Reading the interface between a minibinder and an AbiEi antitoxin

A leucine on one of the target's helices offers an oily foothold in a site otherwise rich in arginine and asparagine. The target is an AbiEi antitoxin from Sulfitobacter litoralis, a transcriptional regulator of a type IV toxin-antitoxin system, and the binder is a helical protein of 78 residues. However believable they seem, the structures and binding effects described here are computed, not measured.

Target sequence: MSKASKKSNTSVVDRLRVLGPVFSLQDMVSHFDITAEQASVYMNRWTQTSNIKKFGPGVAFNLLFHPDAEDKHMGLALTKVLRRPFLMVGGSSIYHSGWTTQVHRQMEIAVPIMRGKTSLPKLGSGVRLVARSLRDFNKLNAHLNPDASGGDHIPVVMPAYALADAYIAEKAGKGQGLLTPADEIDKDYLDDSEVENFRSALEDLGASEELIAEAIEEYEDCLDPDSEDSSPGFF

Starting binder sequence: SLTAEQFRELRRRHPEDFQELDRRAREINRESGSGEEGDDAFERLMREFFERFKEYYEEAFGDASDITFDEFLFYLFR

A model of the two together, with the target as the first chain:
């Protein structure tokens, strides 16, 4: 094999050096002036040699130069692969808001879908996409937790709204695995009661009065730090 | 493609349109209840404003043919 060929001397190191911690096929087309088909061939080759890790369609983590990219750049990866708005929901929102000490490894990400049903891509790195109507997505987006981050600027829905959204989806048979059980919520981590916030979120998200009553009965004790299980009179 | 700075500039230039969008979105939520009818109305509203946004984009920055609805939503919800 001749190392003198200029065409064969463009190495994986040289190419990955100029790409960021997360890159797309479009980034490769732009940087290297190659076709999308050629970029796809490179991406497959680099995956097989573990220089990169594919995250989703046409998007990968640049592990050669950014070995911590999955930990530090997930928001950028979601932005590049989805190219539409997204929000952290479900158990991820509960965990990142500090309502539970149970480790939550899966990241639940809501994305809006339009009528006419576009399928959602399959993503790696423990990310689960959840479809919401544009209208429901808009309601969730109005209630972001300013004190929480999903890392790399991933917006986190307020935990009362995330719980309400998951509860409604669970009871409609559409939300399997999103709902944090009441016994996993530690009321000692709550500063104030969240019962009325949960009730209001359920109302805003369109739950019936009967469903709201059931949800409140199930969750009111774990959402109220002053419930009968509190240690009265300690200080 | 649409940048955050371009979006912010057009929002600054057209505050009345974005106020109208917010008002009409609230009307849909109040009048339609939950379900597909309200979801469809909300999507039609967002697509109507996307078309207006593209007209404003062309006036300010030129050719809007590369601007997508998903890009518009991305910045609208940020």
């Amino acid at each position: 094999m001749s190392k003198a060929s200029k065409k064969s001397n463009t190495s994986v190191v040289d190419r990955l050096r100029v790409l960021g911690p997360v890159f797309s096929l479009q980034d490769m087309v732009s940087h290297f002036d190659i076709t999308a088909e050629q970029a796809s061939v490179y991406m497959n080759r680099w995956t097989q040699t573990s220089n990169i890790k594919k995250f989703g369609p046409g998007v990968a983590f640049n592990l050669l130069f950014h070995p911590d990219a999955e930990d530090k750049h997930m928001g950028l990866a979601l932005t590049k692969v989805l190219r539409r708005p997204f929000l952290m929901v479900g158990g991820s929102s509960i965990y990142h808001s500090g309502w539970t000490t149970q480790v939550h490894r899966q990241m639940e990400i809501a994305v809006p879908i339009m009528r006419g049903k576009t399928s959602l891509p399959k993503l790696g790195s423990g990310v689960r996409l959840v479809a919401r109507s544009l209208r429901d997505f808009n309601k969730l987006n109005a209630h972001l937790n300013p004190d929480a981050s999903g890392g790399d600027h991933i917006p986190v829905v307020m935990p009362a709204y995330a719980l309400a959204d998951a509860y409604i989806a669970e009871k409609a048979g559409k939300g399997q695995g999103l709902l944090t059980p009441a016994d996993e919520i530690d009321k000692d981590y709550l500063d104030d009661s969240e019962v009325e916030n949960f009730r209001s979120a359920l109302e805003d998200l369109g739950a019936s009065e009967e469903l709201i009553a059931e949800a409140i009965e199930e969750y009111e004790d774990c959402l109220d730090p002053d419930s009968e299980d509190s240690s009265p009179g300690f200080f | 493609s649409l940048t955050a700075e371009q979006f912010r500039e057009l929002r600054r230039r057209h505050p009345e349109d974005f106020q109208e969008l917010d008002r009409r979105a609230r009307e849909i939520n109040r009048e339609s209840g939950s379900g597909e009818e309200g979801d469809d109305a909300f999507e039609r509203l967002m697509r109507e404003f996307f078309e207006r946004f593209k007209e404003y984009y062309e006036e300010a920055f030129g050719d809007a043919s590369d601007i997508t609805f998903d890009e518009f939503l991305f910045y609208l919800f940020r």

At the start, the binder's Phe42, Met46, Leu73 and Phe77 gather around that leucine, Leu134, while its Glu36 and Asp40 pair with target Arg115. Below, every residue numbered 79 or higher is the target's, and the rest are the binder's. Each round mutates the template, meaning the best design so far, and is judged against it.

Q: Round 1 puts alanine in place of Gly38, which grazes target Arg135, and glutamate in place of Phe77, which lies against Pro85, Leu134, Phe137, Asn138 and Asn141. What would happen to binding?

A: It would probably weaken. Ala38 rests on Arg135, and Glu77 hydrogen-bonds to both asparagines but leaves Leu134. A charge likely suits this partly oily pocket poorly, though either mutation could contribute.

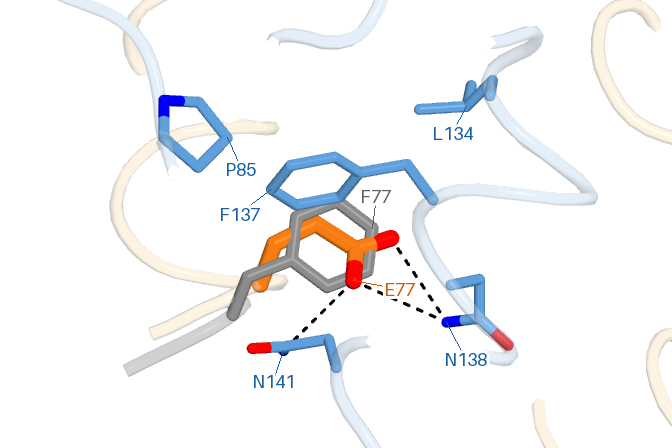
Glutamate (orange) in place of Phe77 (gray), with target Pro85, Leu134, Phe137, Asn138 and Asn141 in blue. Here and below, any dashes link polar atoms that lie close in one sampled model; the discussion ignores those that don't recur across predictions.

Q: Round 2 has tryptophan in place of Asn29, which touches target Lys139, and asparagine in place of Phe74, which covers Thr79, Arg84 and Pro85. Is this favourable or unfavourable?

A: Unfavourable, by prediction. Trp29 spreads over Arg135, Asn138 and Lys139, but Asn74 falls short of Thr79. Losing the ring on helix 4 may cost more than the tryptophan adds.

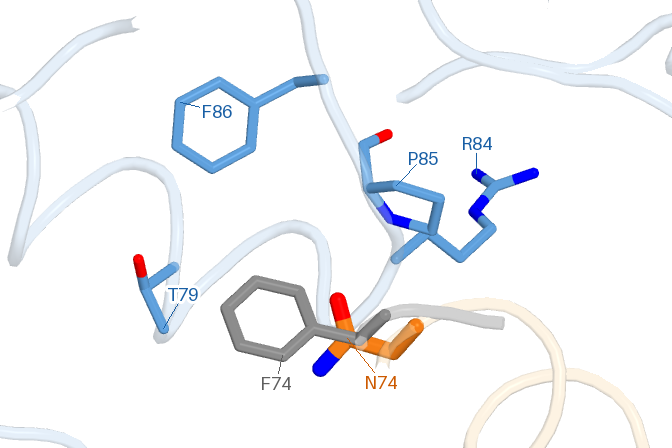
Asparagine in place of Phe74, near target Thr79, Arg84, Pro85 and Phe86.

Q: Round 3 brings tyrosine in place of Phe42, which meets target Leu134, Arg135 and Asn138, and leucine in place of Phe77 in the neighbouring pocket. True or false: the binder no longer binds as well as the template.

A: True, it is predicted to bind less well. Tyr42 adds a hydrogen bond to Asn138, but Leu77 misses Leu134 and Phe74 slips off Thr79. Being hydrophobic may not be enough at position 77.

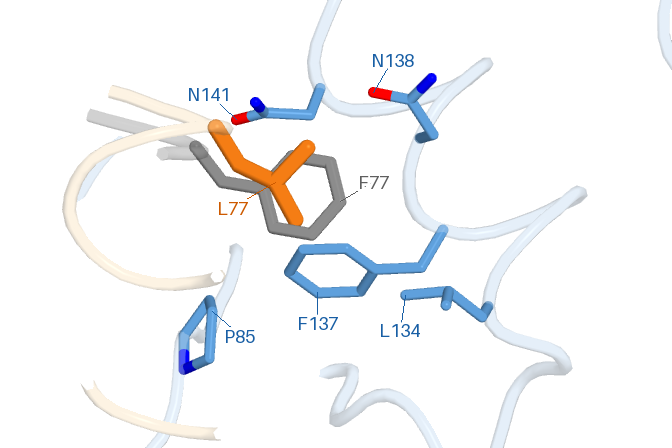
Leucine in place of Phe77, among target Pro85, Leu134, Phe137 and Asn138.

Q: Round 4 tries tryptophan in place of Glu36, a salt-bridge partner of target Arg115, and isoleucine in place of Phe77, which spans Pro85 and Leu134. How does this look for binding?

A: Very poor; modelled binding deteriorates sharply. Trp36 lies against Arg115 without pairing with its charge, and Ile77 reaches neither Leu134 nor Asn138. Both losses plausibly matter.

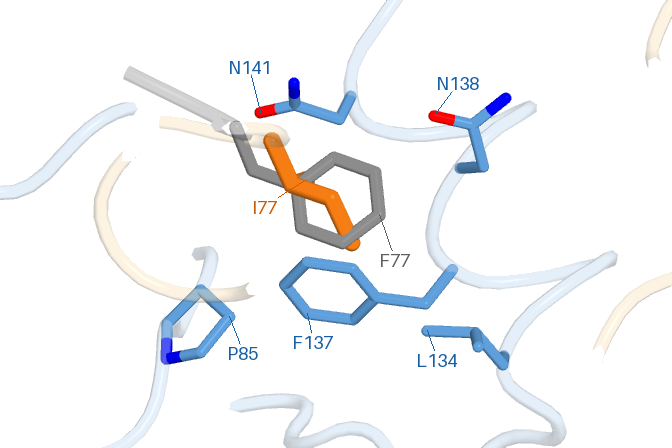
Isoleucine in place of Phe77, with target Pro85, Leu134, Phe137 and Asn141.

Q: Suppose round 5 introduces asparagine in place of Asp70, which rests on target Arg84, and phenylalanine in place of Glu71, which only brushes Arg83. What would happen to binding?

A: It would likely improve, and both mutations enter the template. Asn70 stays on Arg84, while Phe71 settles against Arg83. Arginine's long chain and flat head can support a ring, which may be worth more here than a loosely placed acid.

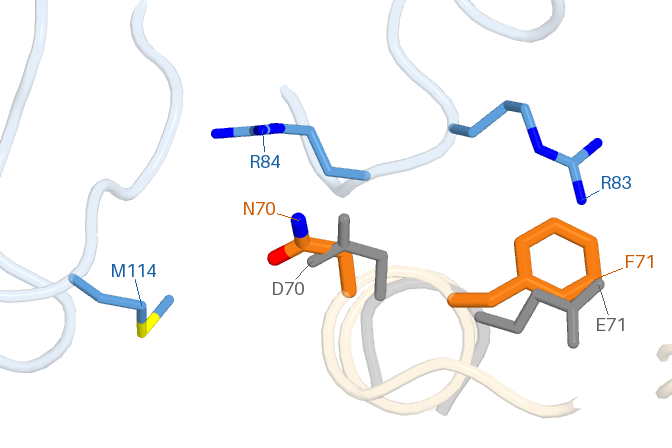
Asparagine in place of Asp70 and phenylalanine in place of Glu71, beside target Arg83 and Arg84.

Q: Round 6 again has tyrosine in place of Phe42, now with histidine in place of Phe77. Both original rings touch target Leu134 and Asn138. Is the pair favourable or unfavourable?

A: Strongly unfavourable in the prediction. Both new side chains hydrogen-bond to Asn138, but His77 loses Leu134. Polar bonds seem a poor exchange for hydrophobic contact here.

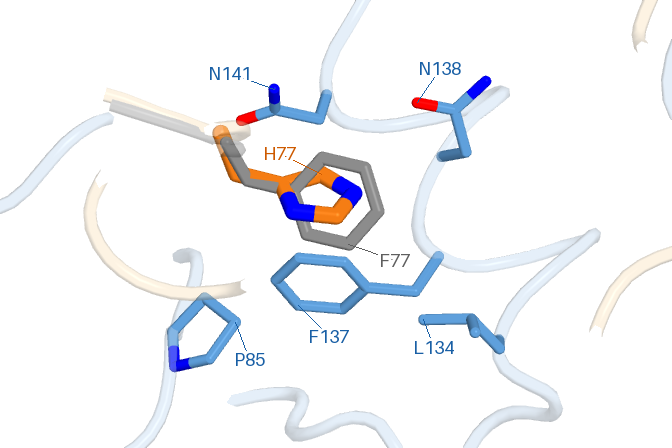
Histidine in place of Phe77, with target Pro85, Leu134, Phe137 and Asn138.

Q: Round 7 puts threonine in place of Gly33, whose loop backbone bonds to target Arg135, and lysine in place of Glu43, which touches Met114 and hydrogen-bonds to the Arg115 backbone. True or false: binding falls below the template's.

A: True, and the predicted fall is steep. No reliable bound arrangement emerges, so contacts cannot explain it. Lysine might be repelled near Arg115, or threonine might strain the loop.

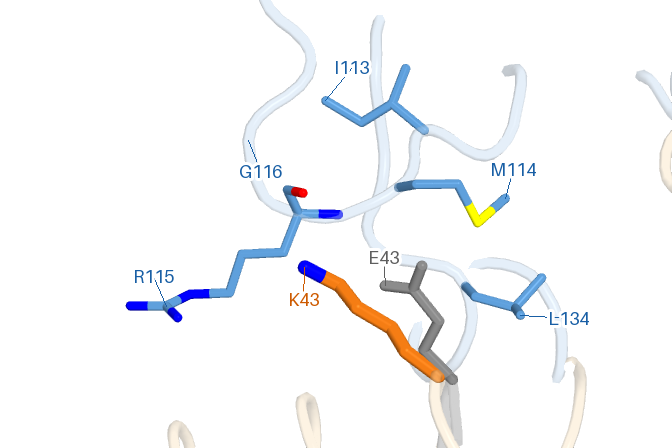
Lysine in place of Glu43, laid onto the earlier design's pose near target Met114 and Arg115.

Q: Round 8 tries proline in place of Gly33, the loop's link to target Arg135, and methionine in place of Phe77, in the pocket lined by Pro85, Leu134 and Phe137. How does this look?

A: Promising: computed binding improves, and both mutations are kept. Met77 holds Pro85, Leu134, Phe137 and Asn138, along with the backbone bond to Asn141. The Pro33 backbone bonds to Lys139, and Asn29 and Ser32 now bond to Arg135, although Asp39 loses its bond to Ser133. Flexible methionine seems to fit where branched side chains miss Leu134, but the gain could equally come from the loop.

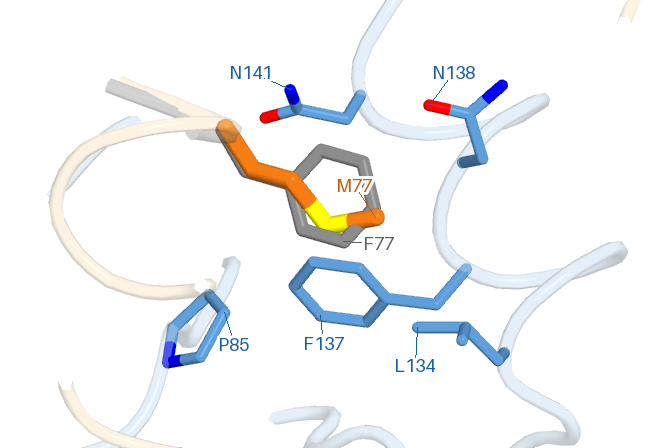
Methionine in place of Phe77, among target Pro85, Leu134, Phe137, Asn138 and Asn141.

Q: Suppose round 9 introduces tryptophan in place of Met46 (on target Leu134), asparagine in place of Phe71 (on Arg83), serine in place of Leu73 (on Pro85 and Leu134) and tyrosine in place of Phe74 (on Thr79, Arg84 and Pro85). What would happen?

A: Binding would probably weaken greatly. The binder cannot be placed on the target with any certainty. Reshaping so much of its hydrophobic face may spoil the fit, but no single mutation can be blamed.

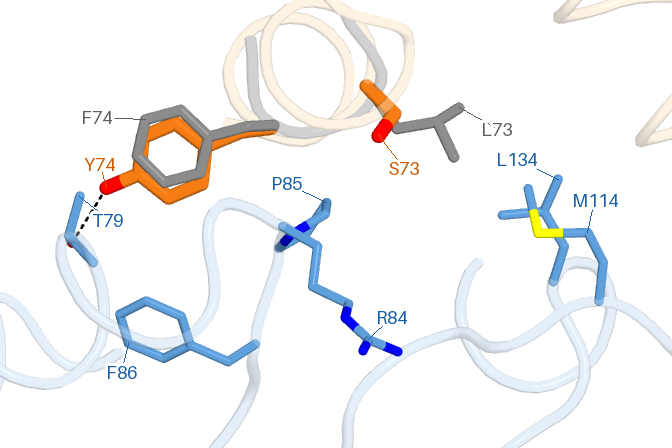
Tyrosine in place of Phe74 and serine in place of Leu73, with target Thr79, Arg84, Pro85 and Leu134.

Q: Round 10 has lysine in place of Arg26 (no lasting target contact), aspartate in place of Asn29 (bonded to Arg135), proline in place of Ser34 (skimming Arg135 and Gly206) and tyrosine in place of Met46 (on Leu134). Is this favourable or unfavourable?

A: Favourable, by prediction, and all four join the template. Asp29 forms salt bridges with Arg135 and Lys139, which plausibly outweigh its closeness to the like-charged Asp204. Pro34 rests on Gly206, the Pro33 backbone switches from Lys139 to Arg135, Tyr46 keeps Leu134, and Lys26 finds no steady partner. The individual contributions remain unresolved.

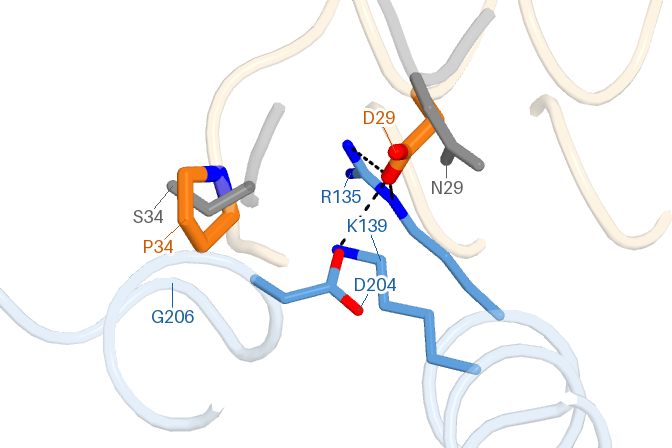
Aspartate in place of Asn29 and proline in place of Ser34, near target Arg135, Lys139, Asp204 and Gly206.

Q: Round 11 brings leucine in place of Glu36, which pairs with target Arg115, and glutamate in place of Asp39, which sits on Ser133. True or false: the binder no longer matches the template.

A: True, it is expected to bind less well. Leu36 touches Arg115 without a salt bridge, and Glu39 keeps Ser133 but comes close to Asp136. A poorer match of charges along helix 3 is the likely cause.

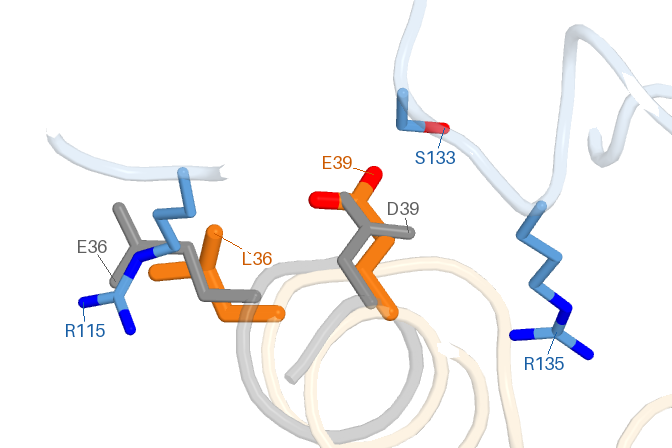
Glutamate in place of Asp39 and leucine in place of Glu36, with target Arg115, Ser133 and Arg135.

Q: Round 12 tries aspartate in place of Pro33 (backbone bonded to target Arg135), glutamine in place of Asp39 (on Ser133), methionine in place of Arg47 (just reaching Met114) and valine in place of Met77 (in the Leu134 pocket). How does this look?

A: Very poor, with a large predicted loss. Asp33 and Gln39 keep the old contacts, Met47 leans on Met114 and Tyr46 bonds to Asn138, but Val77 retains only Pro85. An underfilled pocket is the leading suspect.

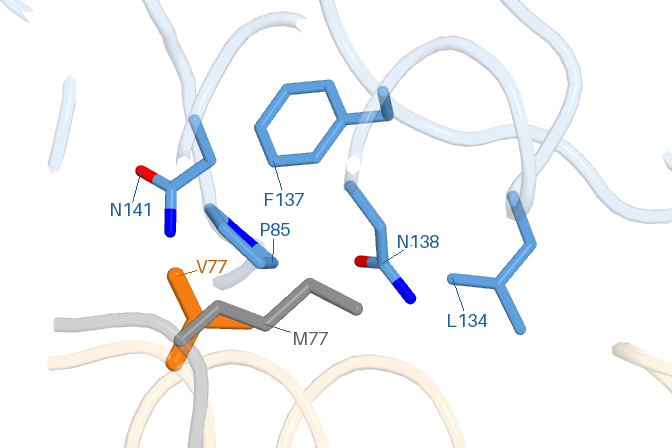
Valine in place of Met77, with target Pro85, Leu134, Phe137 and Asn138.

Q: Suppose round 13 introduces glutamine in place of Glu36, salt-bridged to target Arg115, and threonine in place of Asp39, next to Ser133. What would happen to binding?

A: It would probably become much weaker. Both new side chains hardly reach the target, and in the loop Ser32 loses Arg135 and Pro34 leaves Gly206. The acids may help hold this whole stretch against a positively charged surface.

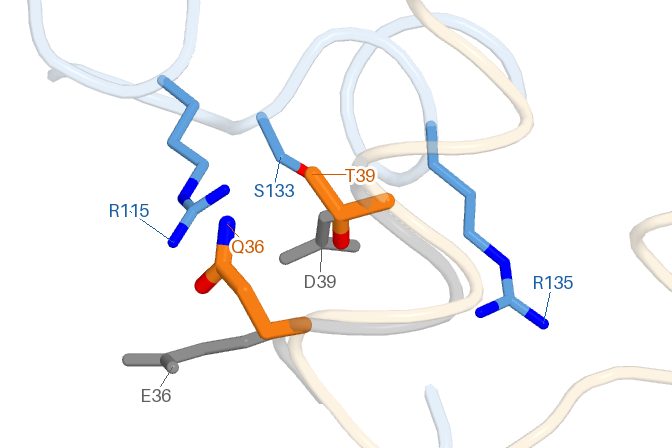
Threonine in place of Asp39 and glutamine in place of Glu36, near target Arg115, Ser133 and Arg135.

Q: Round 14 has methionine in place of Tyr46, which touches target Leu134, and tyrosine in place of Leu73, which touches Pro85 and Leu134. Is this favourable or unfavourable?

A: Highly unfavourable, as modelled. Met46 stays on Leu134, and Tyr73 adds Pro112 and a hydrogen bond to the Leu134 backbone. However, Phe74 loses Thr79 and Met77 loses Leu134, suggesting that the larger ring displaces its neighbours.

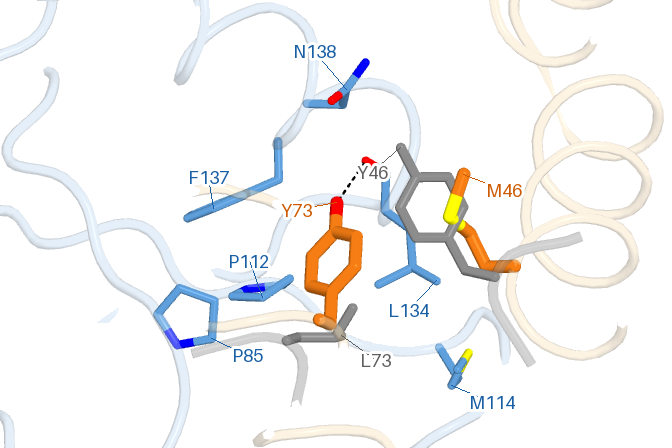
Tyrosine in place of Leu73 and methionine in place of Tyr46, with target Pro85, Pro112 and Leu134.

Q: Round 15 combines histidine in place of Asn70, on target Arg84, with tyrosine in place of Leu73, on Pro85 and Leu134. True or false: the binder binds less well than the template.

A: True, by a wide predicted margin. His70 keeps Arg84, while Tyr73 reaches Pro112 and Phe137 and bonds to Asn138. Again Phe74 loses Thr79 and Met77 loses Leu134. Seeing this with a different partner mutation strengthens the case for crowding by tyrosine.

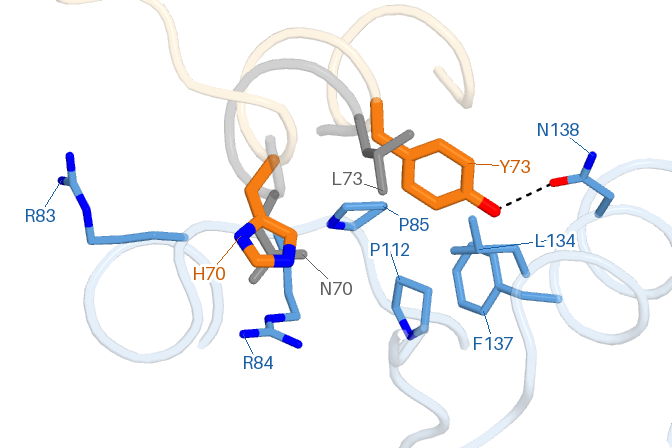
Tyrosine in place of Leu73 and histidine in place of Asn70, with target Arg84, Pro85, Leu134 and Asn138.

Q: Round 16 tries serine in place of Asp29 (paired with target Arg135 and Lys139), asparagine in place of Ser32 (backbone bonded to Arg135), lysine in place of Arg47 (grazing Met114) and isoleucine in place of Leu73 (on Pro85 and Leu134). How does this look?

A: Very poor; expected binding drops a long way. The backbone bonds to Arg135 survive and Lys47 rests on Met114, but Ser29 forms no salt bridges and Ile73 misses Leu134. Either loss could account for the drop.

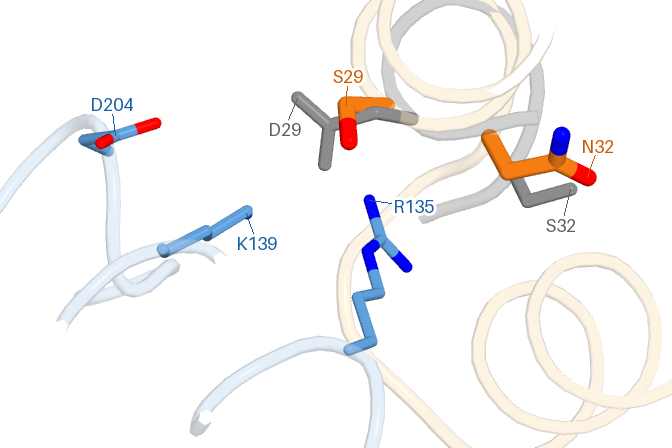
Serine in place of Asp29 and asparagine in place of Ser32, near target Arg135, Lys139 and Asp204.

The best design overall is the template from round 10, which also carries the mutations of rounds 5 and 8. With Lys26, Asp29, Pro33, Pro34, Tyr46, Asn70, Phe71 and Met77, it is predicted to bind far better than the starting binder, and its interface is modelled with confidence.

Final binder sequence: SLTAEQFRELRRRHPEDFQELDRRAKEIDRESPPGEEGDDAFERLYREFFERFKEYYEEAFGDASDITFNFFLFYLMR

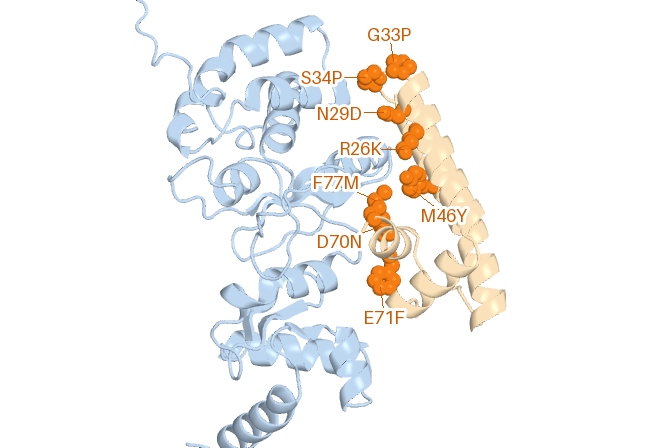
The whole final complex, with the target pale blue, the binder pale orange and side chains that differ from the start as orange spheres.

Against this target, the predictions favour a closely fitted hydrophobic centre, with binder Phe42, Tyr46, Leu73, Phe74 and Met77 covering the patch around target Leu134 and Pro85. Position 77 appears to need a nonpolar side chain that reaches Leu134, as methionine and phenylalanine do. Position 73 does best with leucine and position 74 with phenylalanine, while a ring at 71 can extend the contact to Arg83.

Around that centre, they favour acids facing the target's basic residues: Asp29 at Arg135 and Lys139, and Glu36, Asp40 and Glu43 around Arg115, with the short Asp39 on Ser133. Prolines at 33 and 34 suit the loop beside Arg135 and Gly206. Since the mutations always come in groups, these preferences are inferences. The predictions argue against neutralising or reversing those acids, putting polar or branched aliphatic side chains at 77, crowding position 73, and gaining hydrogen bonds at the expense of contact with Leu134.